# Fitting a nanobody to smoothelin-like protein 2

A surface that mixes charged and oily groups poses two problems at once. Its hydrophobic side chains are best covered, but covering them can strip water from neighboring carboxylates, which then need other hydrogen-bond partners. The site considered here, on smoothelin-like protein 2 from a percomorph fish, is such a surface: aspartates lie among methionines, an isoleucine and a cysteine, spread over helices and loops.

Target sequence: MYEKNIEIQNFSSSWSDGMAFCALVHSFFPIEFDYTSLLPANRKQNFELAFGTAELKAGCDRLIEVDDMMIMGRKPDPMCVFTYVQSLYNHLRKFE

Starting nanobody (VHH): EVQLVESGGGLVQAGGSLRLSCVASGITLSDHQLAWYRQPPGNERDWVATIQEGILMYADSVKGRFTVSRDNAKNTLYLQMNSLEPEDTATYYCWDKNNSIWGQGTLVTVSS

Backbone model:
């Protein structure tokens, strides 16, 4: 319980540049894009790539919109991020 | 038309209190994940607080000073802000995650 709450809080700033979302999706679809060429500064492009690839390839609905992630800046709602990451994993794991 | 409208902002002295309201129209807020964000002048929007069912979460900078709540009968989200500091100066926005919609914001200015 206590440890779970700490883990949820970690789902904010480290996910704010889209690189972690891309890494997650890329781990299941390594030929869909070149992860090594991505830059943290290209936040919007990173979100579009990760969310779009997961939606197209794994049928994972976007529980957070890219435009909302851009508005939220560097400290997004950790519950919102955590919930979407769980949904991503649950959909992506079916394509292992 | 679906919209969220914040109100209750204004000028307040440090140490003071304000209660912000976010009234929804065209949608029902019950059971939704709702949040408050704030955008200090010249900065990005920062998460403040979230309410979903019986779960409340707060940014570290506001814990113990701010309380988020909702009144389903009035279709309204609230933010009670106590012990205000000049660093709390910002435009405050409400957000309904389920509908991906933001309010227009209400300005809070905390003077020293």
């Amino acid at each position: 319980m206590y440890e779970k709450n700490i883990e949820i809080q970690n789902f904010s700033s480290s996910w704010s540049d889209g690189m972690a979302f891309c890494a997650l999706v890329h781990s299941f679809f390594p030929i869909e894009f070149d992860y090594t060429s991505l830059l943290p500064a290209n936040r919007k492009q990173n979100f579009e790539l990760a969310f779009g690839t997961a939606e197209l390839k794994a049928g994972c609905d976007r529980l957070i919109e890219v435009d909302d992630m851009m508005i939220m800046g560097r400290k997004p709602d950790p519950m919102c991020v955590f919930t979407y990451v769980q949904s991503l994993y649950n959909h992506l794991r079916k394509f292992e | 038309e679906v919209q969220l409208v914040e109100s209750g902002g204004g000028l307040v002295q440090a140490g003071g209190s304000l209660r912000l309201s976010c009234v929804a129209s065209g949608i029902t807020l019950s059971d939704h994940q709702l949040a408050w964000y704030r955008q200090p002048p010249g900065n990005e929007r920062d998460w403040v607080a979230t309410i979903q069912e019986g779960i409340l979460m707060y940014a570290d900078s506001v814990k113990g000073r701010f309380t988020v709540s909702r009144d389903n009968a009035k279709n309204t989200l609230y933010l009670q802000m106590n012990s205000l500091e000049p660093e709390d100066t910002a435009t405050y926005y409400c957000w309904d995650k389920n509908n991906s919609i933001w309010g227009q914001g209400t300005l809070v200015t905390v003077s020293s």

All structures and outcomes below are computed, with effects on binding estimated from modelled interfaces and not from experiment. Residues are numbered sequentially along each chain, not by an antibody scheme.

In the starting model, the nanobody's framework residues Tyr37, Glu44, Arg45 and Trp47 lie along the target from Ile71 to Pro78. CDR1 and CDR2 gather around the target's Met79, while CDR3 and framework Trp102 reach its Asp68 and Met72. Each step swaps one or two nanobody residues and is compared with the baseline, the best design up to that point.

## Step 1: A35Y/W95Y

The nanobody's Ala35, in CDR1, only grazes the target's Asp77. Its Trp95, in CDR3, rests against target residues Asp68, Met72 and Cys80. Both become tyrosine.

The variant is a poorer predicted binder, and its position on the target is uncertain. A ring at 35 may crowd the interface, or the smaller ring at 95 may cover too little, but the paired swaps cannot be judged separately.

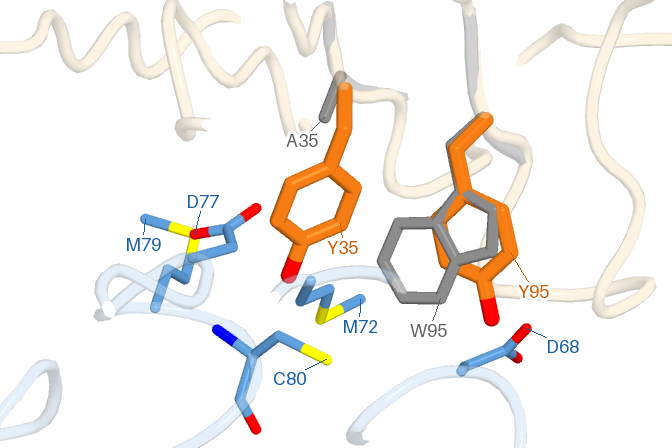
A35Y/W95Y laid onto the earlier design's pose near Asp68, Met72, Asp77, Met79 and Cys80, with old side chains gray, new ones orange and target residues blue. Dashes in these pictures mark polar contacts in a single prediction; the text goes by what most predictions agree on, which may be fewer bonds.

## Step 2: T50V/S100D

Both original residues hydrogen-bond to target aspartates: Thr50 in CDR2 to Asp77, and Ser100 in CDR3 to Asp68.

The calculation disfavors the pair and yields no reliable arrangement of the complex. Valine resembles threonine in shape but lacks its hydroxyl, while aspartate would bring a negative charge toward another. Either could be responsible.

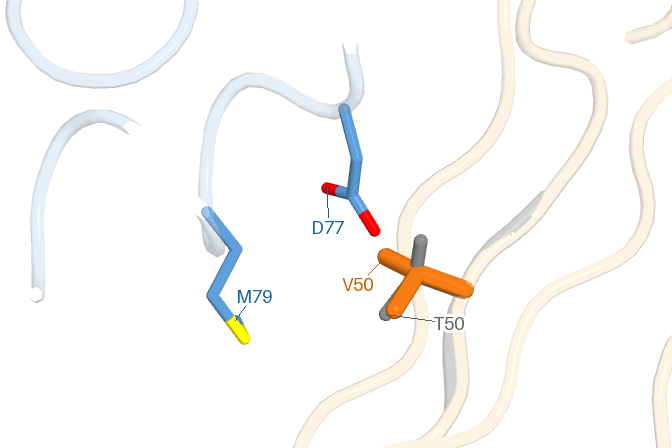
T50V laid onto the earlier design's pose, beside the target's Asp77 and Met79.

## Step 3: Q33M/Q52Y

Gln33 in CDR1 and Gln52 in CDR2 both lean against the target's Met79. They become methionine and tyrosine, respectively.

Together the swaps are predicted to be harmless but no real help, so the baseline stays. Both new residues touch Met79, and Met33 also reaches Cys80. Elsewhere, the nanobody's Thr50 meets Met79 and its Lys97 meets the target's Leu63. Additional contacts need not improve a prediction.

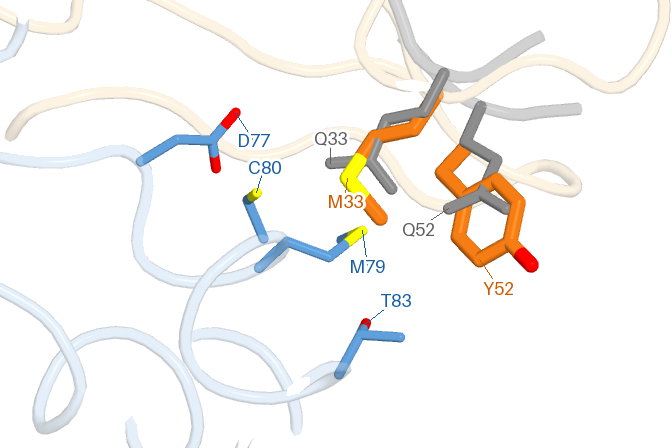
Q33M/Q52Y with the target's Asp77, Met79, Cys80 and Thr83.

## Step 4: D31N/Q52H

Asp31 in CDR1, which makes no lasting contact with the target, becomes asparagine. Gln52, beside the target's Met79, becomes histidine.

Predicted binding is essentially unchanged, and neither swap is kept. Asn31 remains clear of the target, and His52 retains the Met79 contact. Position 52 appears tolerant, since glutamine, tyrosine and histidine all serve similarly in these designs.

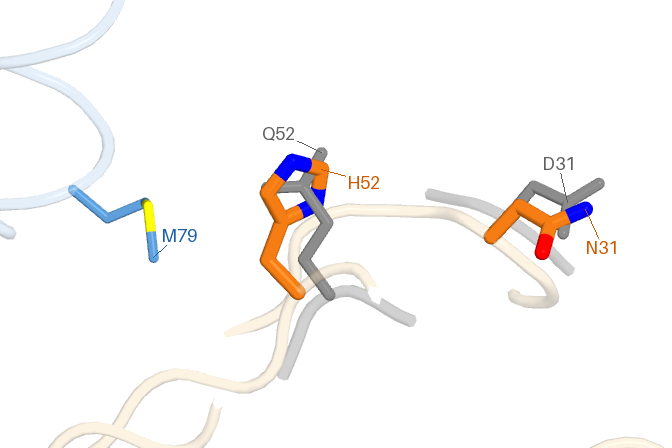
D31N/Q52H with the target's Met79.

## Step 5: T50I

Thr50, which lies against the target's Asp77 and hydrogen-bonds to it, now changes alone, to isoleucine.

This swap is predicted to be harmful, and the model no longer places the nanobody with confidence. Like valine, isoleucine cannot donate a side-chain hydrogen bond. Covering a carboxylate with hydrocarbon while removing its partner is a plausible cost in both variants.

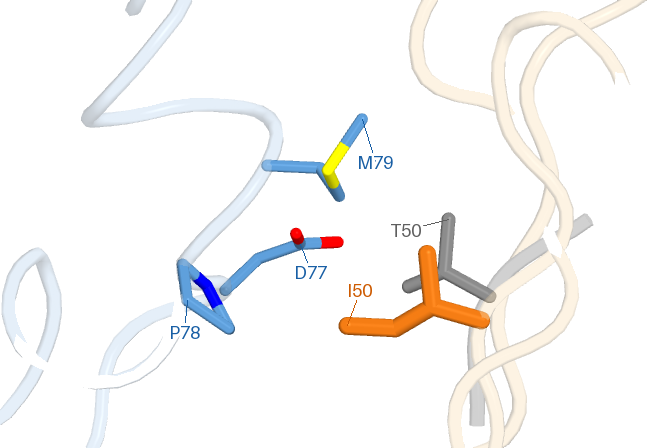
T50I with the target's Asp77, Pro78 and Met79.

## Step 6: W95T

Threonine replaces Trp95, whose broad indole ring spans the target's Asp68, Met72 and Cys80.

The result is a poorer predicted binder with no dependable binding geometry. A short side chain probably cannot bridge these residues. The starting design remains the baseline.

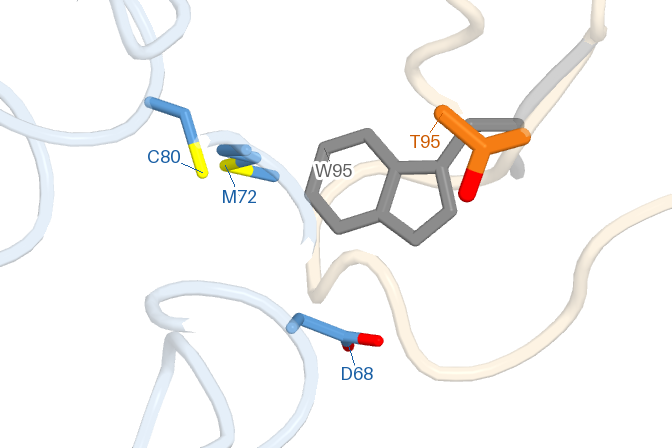
W95T laid onto the earlier design's pose, near the target's Asp68, Met72 and Cys80.

## Step 7: Q33Y

Gln33, whose contact is with the target's Met79, becomes tyrosine.

The calculation strongly favors this swap, and it enters the baseline. Tyr33 lies against Asp77, Met79 and Cys80, and forms hydrogen bonds to Asp77 and the backbone of Cys80. Aromatic rings associate well with sulfur-containing side chains, so the gain may come from the ring, the hydroxyl or both.

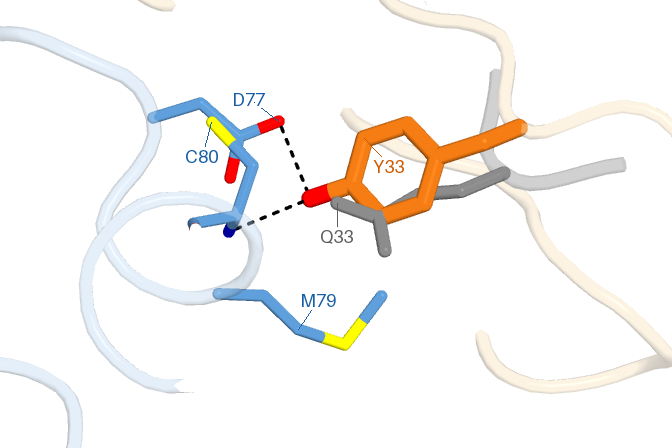
Q33Y with the target's Asp77, Met79 and Cys80.

## Step 8: D31N/T50H

On the Tyr33 baseline, Asp31 is still out of steady contact and Thr50 still hydrogen-bonds to the target's Asp77. They become asparagine and histidine.

The pair is predicted to be helpful, and both swaps are carried forward. His50 preserves the hydrogen bond and sets its ring against Asp77 and Met79, whereas Asn31 makes no steady contact.

Neighboring nanobody residues adjust. Trp47 gains a hydrogen bond to Asp77, Tyr33 loses its bond to the Cys80 backbone, and Met57 trades contact with Met79 for Pro78. Histidine is the likelier contributor, although this step does not isolate it.

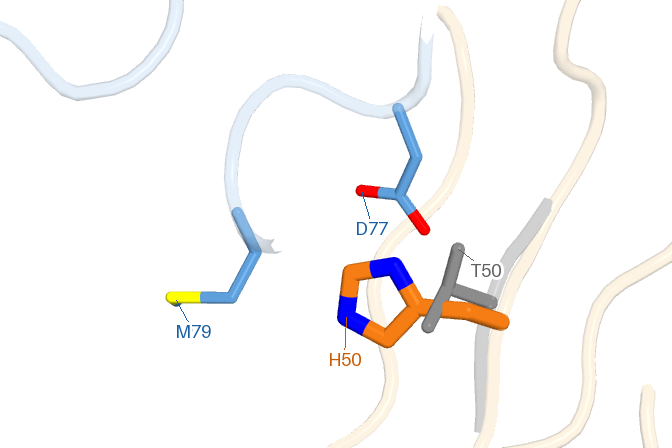
T50H with the target's Asp77 and Met79.

## Step 9: S100D

Ser100, hydrogen-bonded to the target's Asp68, becomes aspartate, this time with no accompanying swap.

The change is predicted to be very harmful, leaving no well-defined complex. It replaces a hydrogen-bond donor with a carboxylate near the target's Asp68 and Glu65. Loss of the bond and charge repulsion probably act together.

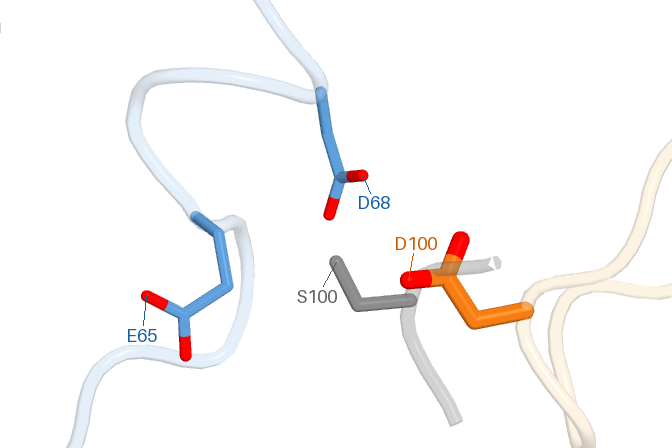
S100D with the target's Glu65 and Asp68.

## Step 10: M57D

Met57 in CDR2 touches the target's Ile8 and Pro78. The swap exchanges this flexible, oily side chain for a short, charged one.

The variant is a better predicted binder and becomes the baseline. Yet Asp57 makes no persistent contact with the target, so the contacts do not explain the gain. The methionine's packing is evidently dispensable in the model.

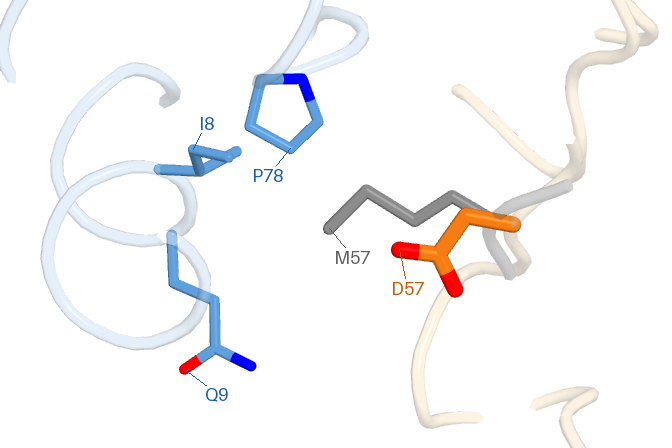
M57D with the target's Ile8, Gln9 and Pro78.

## Step 11: H50T

His50 hydrogen-bonds to the target's Asp77 and presses against both Asp77 and Met79. It reverts to threonine, while Asn31 and Asp57 remain.

The reversal is strongly disfavored by the calculation. Thr50 still bonds to Asp77, and the nanobody's Tyr33 recovers its bond to the Cys80 backbone, but the packing supplied by histidine is gone. This isolates the value of His50, and suggests that the position benefits from a ring as well as a donor.

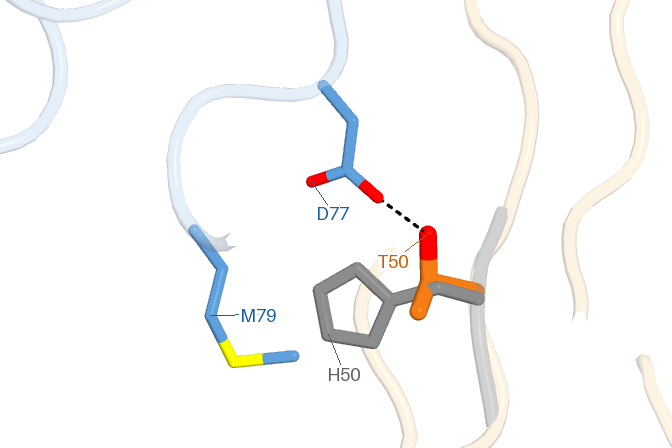
H50T with the target's Asp77 and Met79.

## Step 12: S100L

Leucine, uncharged and hydrophobic, replaces Ser100 and its hydroxyl, a partner of the target's Asp68.

Leu100 makes a much poorer predicted binder, for which the model finds no convincing placement. Charge repulsion cannot be the cause here. The missing hydrogen bond, the added bulk or both are more likely.

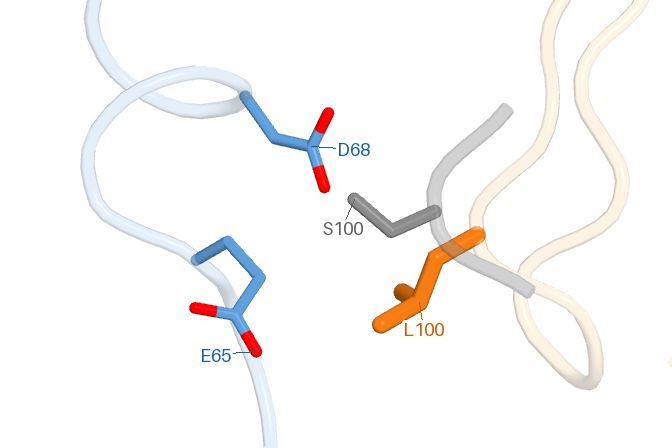
S100L with the target's Glu65 and Asp68.

## Step 13: S100M

The same serine, with its bond to the target's Asp68, is exchanged for methionine, which is unbranched and more flexible than leucine.

The calculation weighs heavily against this swap too. Met100 touches the target's Glu65 and makes no bond to Asp68, and the nanobody's Trp95 also loses contact with Asp68. A new backbone hydrogen bond between nanobody Arg45 and target Ile71 does not compensate. All the replacements tried at 100 are larger than serine and lack its hydroxyl, which points to a need for a small donor.

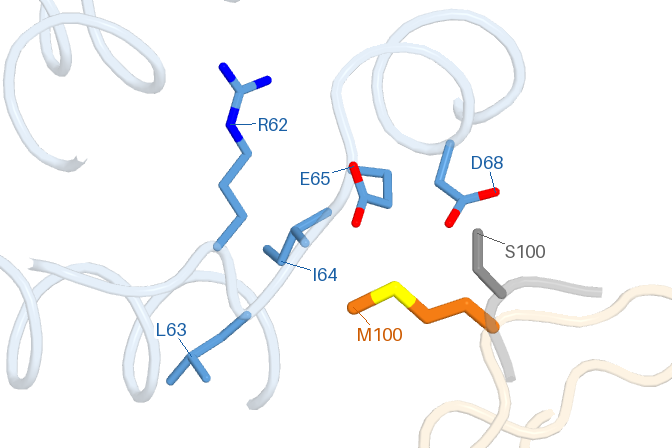
S100M with the target's Arg62, Leu63, Ile64, Glu65 and Asp68.

## Step 14: Y33F

Tyr33 hydrogen-bonds to the target's Asp77 and covers Asp77, Met79 and Cys80. Phenylalanine removes only its hydroxyl.

The swap is predicted to be harmless, with no clear gain, so tyrosine stays. Phe33 retains contact with Asp77 and Cys80 but loses the hydrogen bond and the Met79 contact. The ring therefore seems to matter more than the hydroxyl, perhaps because the nanobody's His50 and Trp47 already offer bonds to Asp77.

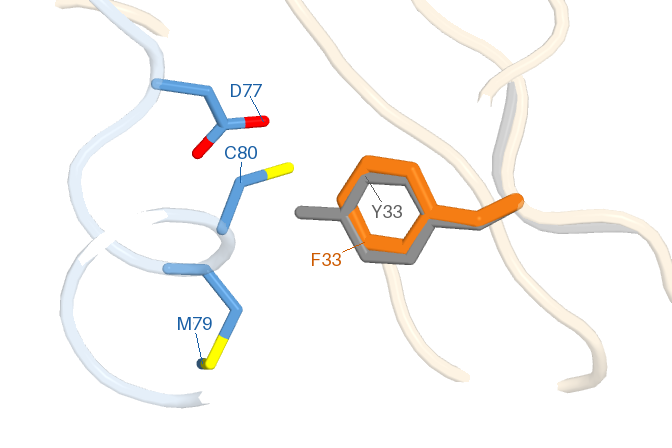
Y33F with the target's Asp77, Met79 and Cys80.

## Step 15: Y33L

Leucine now replaces Tyr33, taking the aromatic ring away from the target's Asp77, Met79 and Cys80.

This variant is disfavored by the calculation. Leu33 touches only Cys80. Together with the lack of gain in the earlier Met33 variant, this suggests that hydrophobicity alone is insufficient and that a broad, flat ring fits best.

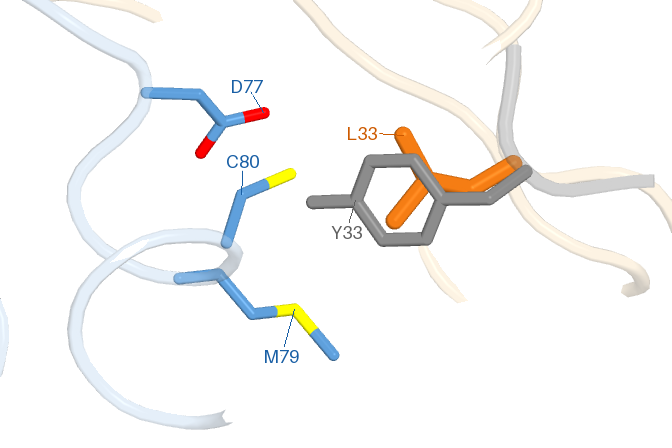
Y33L with the target's Asp77, Met79 and Cys80.

## Step 16: K97P

In the baseline, Lys97 in CDR3 rests against the target's Cys80 and hydrogen-bonds to the backbone of its Leu63. It becomes proline.

A much poorer predicted binder results. Pro97 has no steady hold on the target, and the nanobody's Ser100 loses its bond to Asp68. Nanobody Arg45 also switches its backbone hydrogen bond from target Gly73 to Ile71. Proline restricts the backbone, so it may reshape CDR3 besides removing lysine's reach.

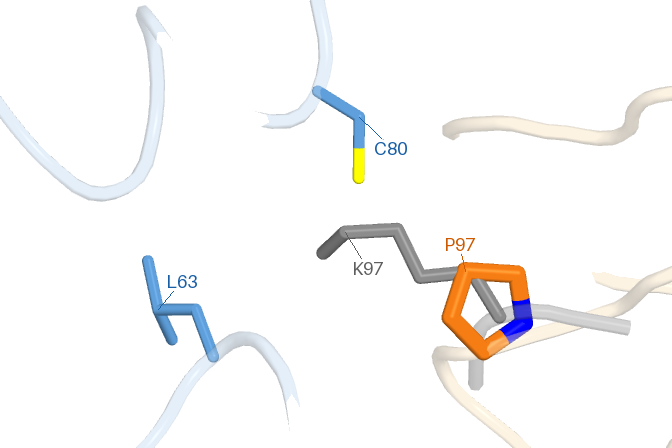
K97P with the target's Leu63 and Cys80.

## The resulting design: D31N/Q33Y/T50H/M57D

The best design overall is the baseline established in step 10. It is a far better predicted binder than the starting nanobody, and its interface is modelled with confidence.

Final sequence: EVQLVESGGGLVQAGGSLRLSCVASGITLSNHYLAWYRQPPGNERDWVAHIQEGILDYADSVKGRFTVSRDNAKNTLYLQMNSLEPEDTATYYCWDKNNSIWGQGTLVTVSS

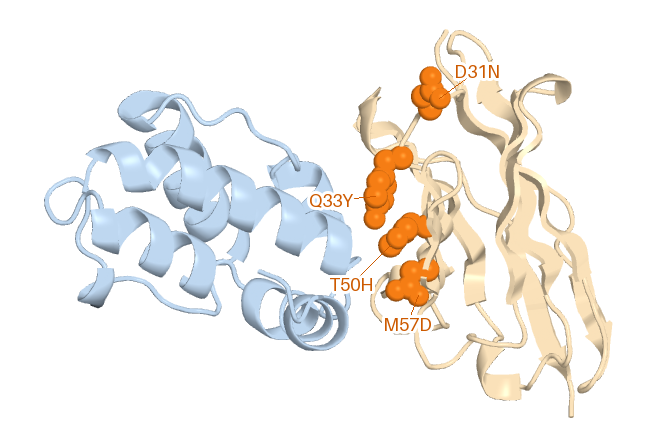
The whole final complex, with the target pale blue, the nanobody pale orange and side chains that differ from the start shown as orange spheres.

## What this target wants from a binder

Around the target's Asp77, Met79 and Cys80, the predictions favor rings. Nanobody position 33 suits tyrosine or phenylalanine, and position 50 suits histidine, which combines packing with a hydrogen bond.

Toward the target's Asp68, they favor keeping CDR3 as it is: a large tryptophan at 95, a lysine at 97 reaching Leu63 and Cys80, and a small hydroxyl-bearing serine at 100. Framework residues Tyr37, Glu44, Arg45, Asp46, Trp47 and Trp102 complete the modelled interface, though none is tested by a swap. Positions 31 and 52 appear permissive, and aspartate is favored over methionine at 57 for reasons the contacts leave unclear.

The calculations argue against aliphatic side chains at 33 or 50, a small residue at 95, proline at 97, and an acidic or bulky hydrophobic residue at 100. Overall, they favor covering the target's sulfur-containing side chains with rings while keeping hydrogen-bond donors beside its aspartates.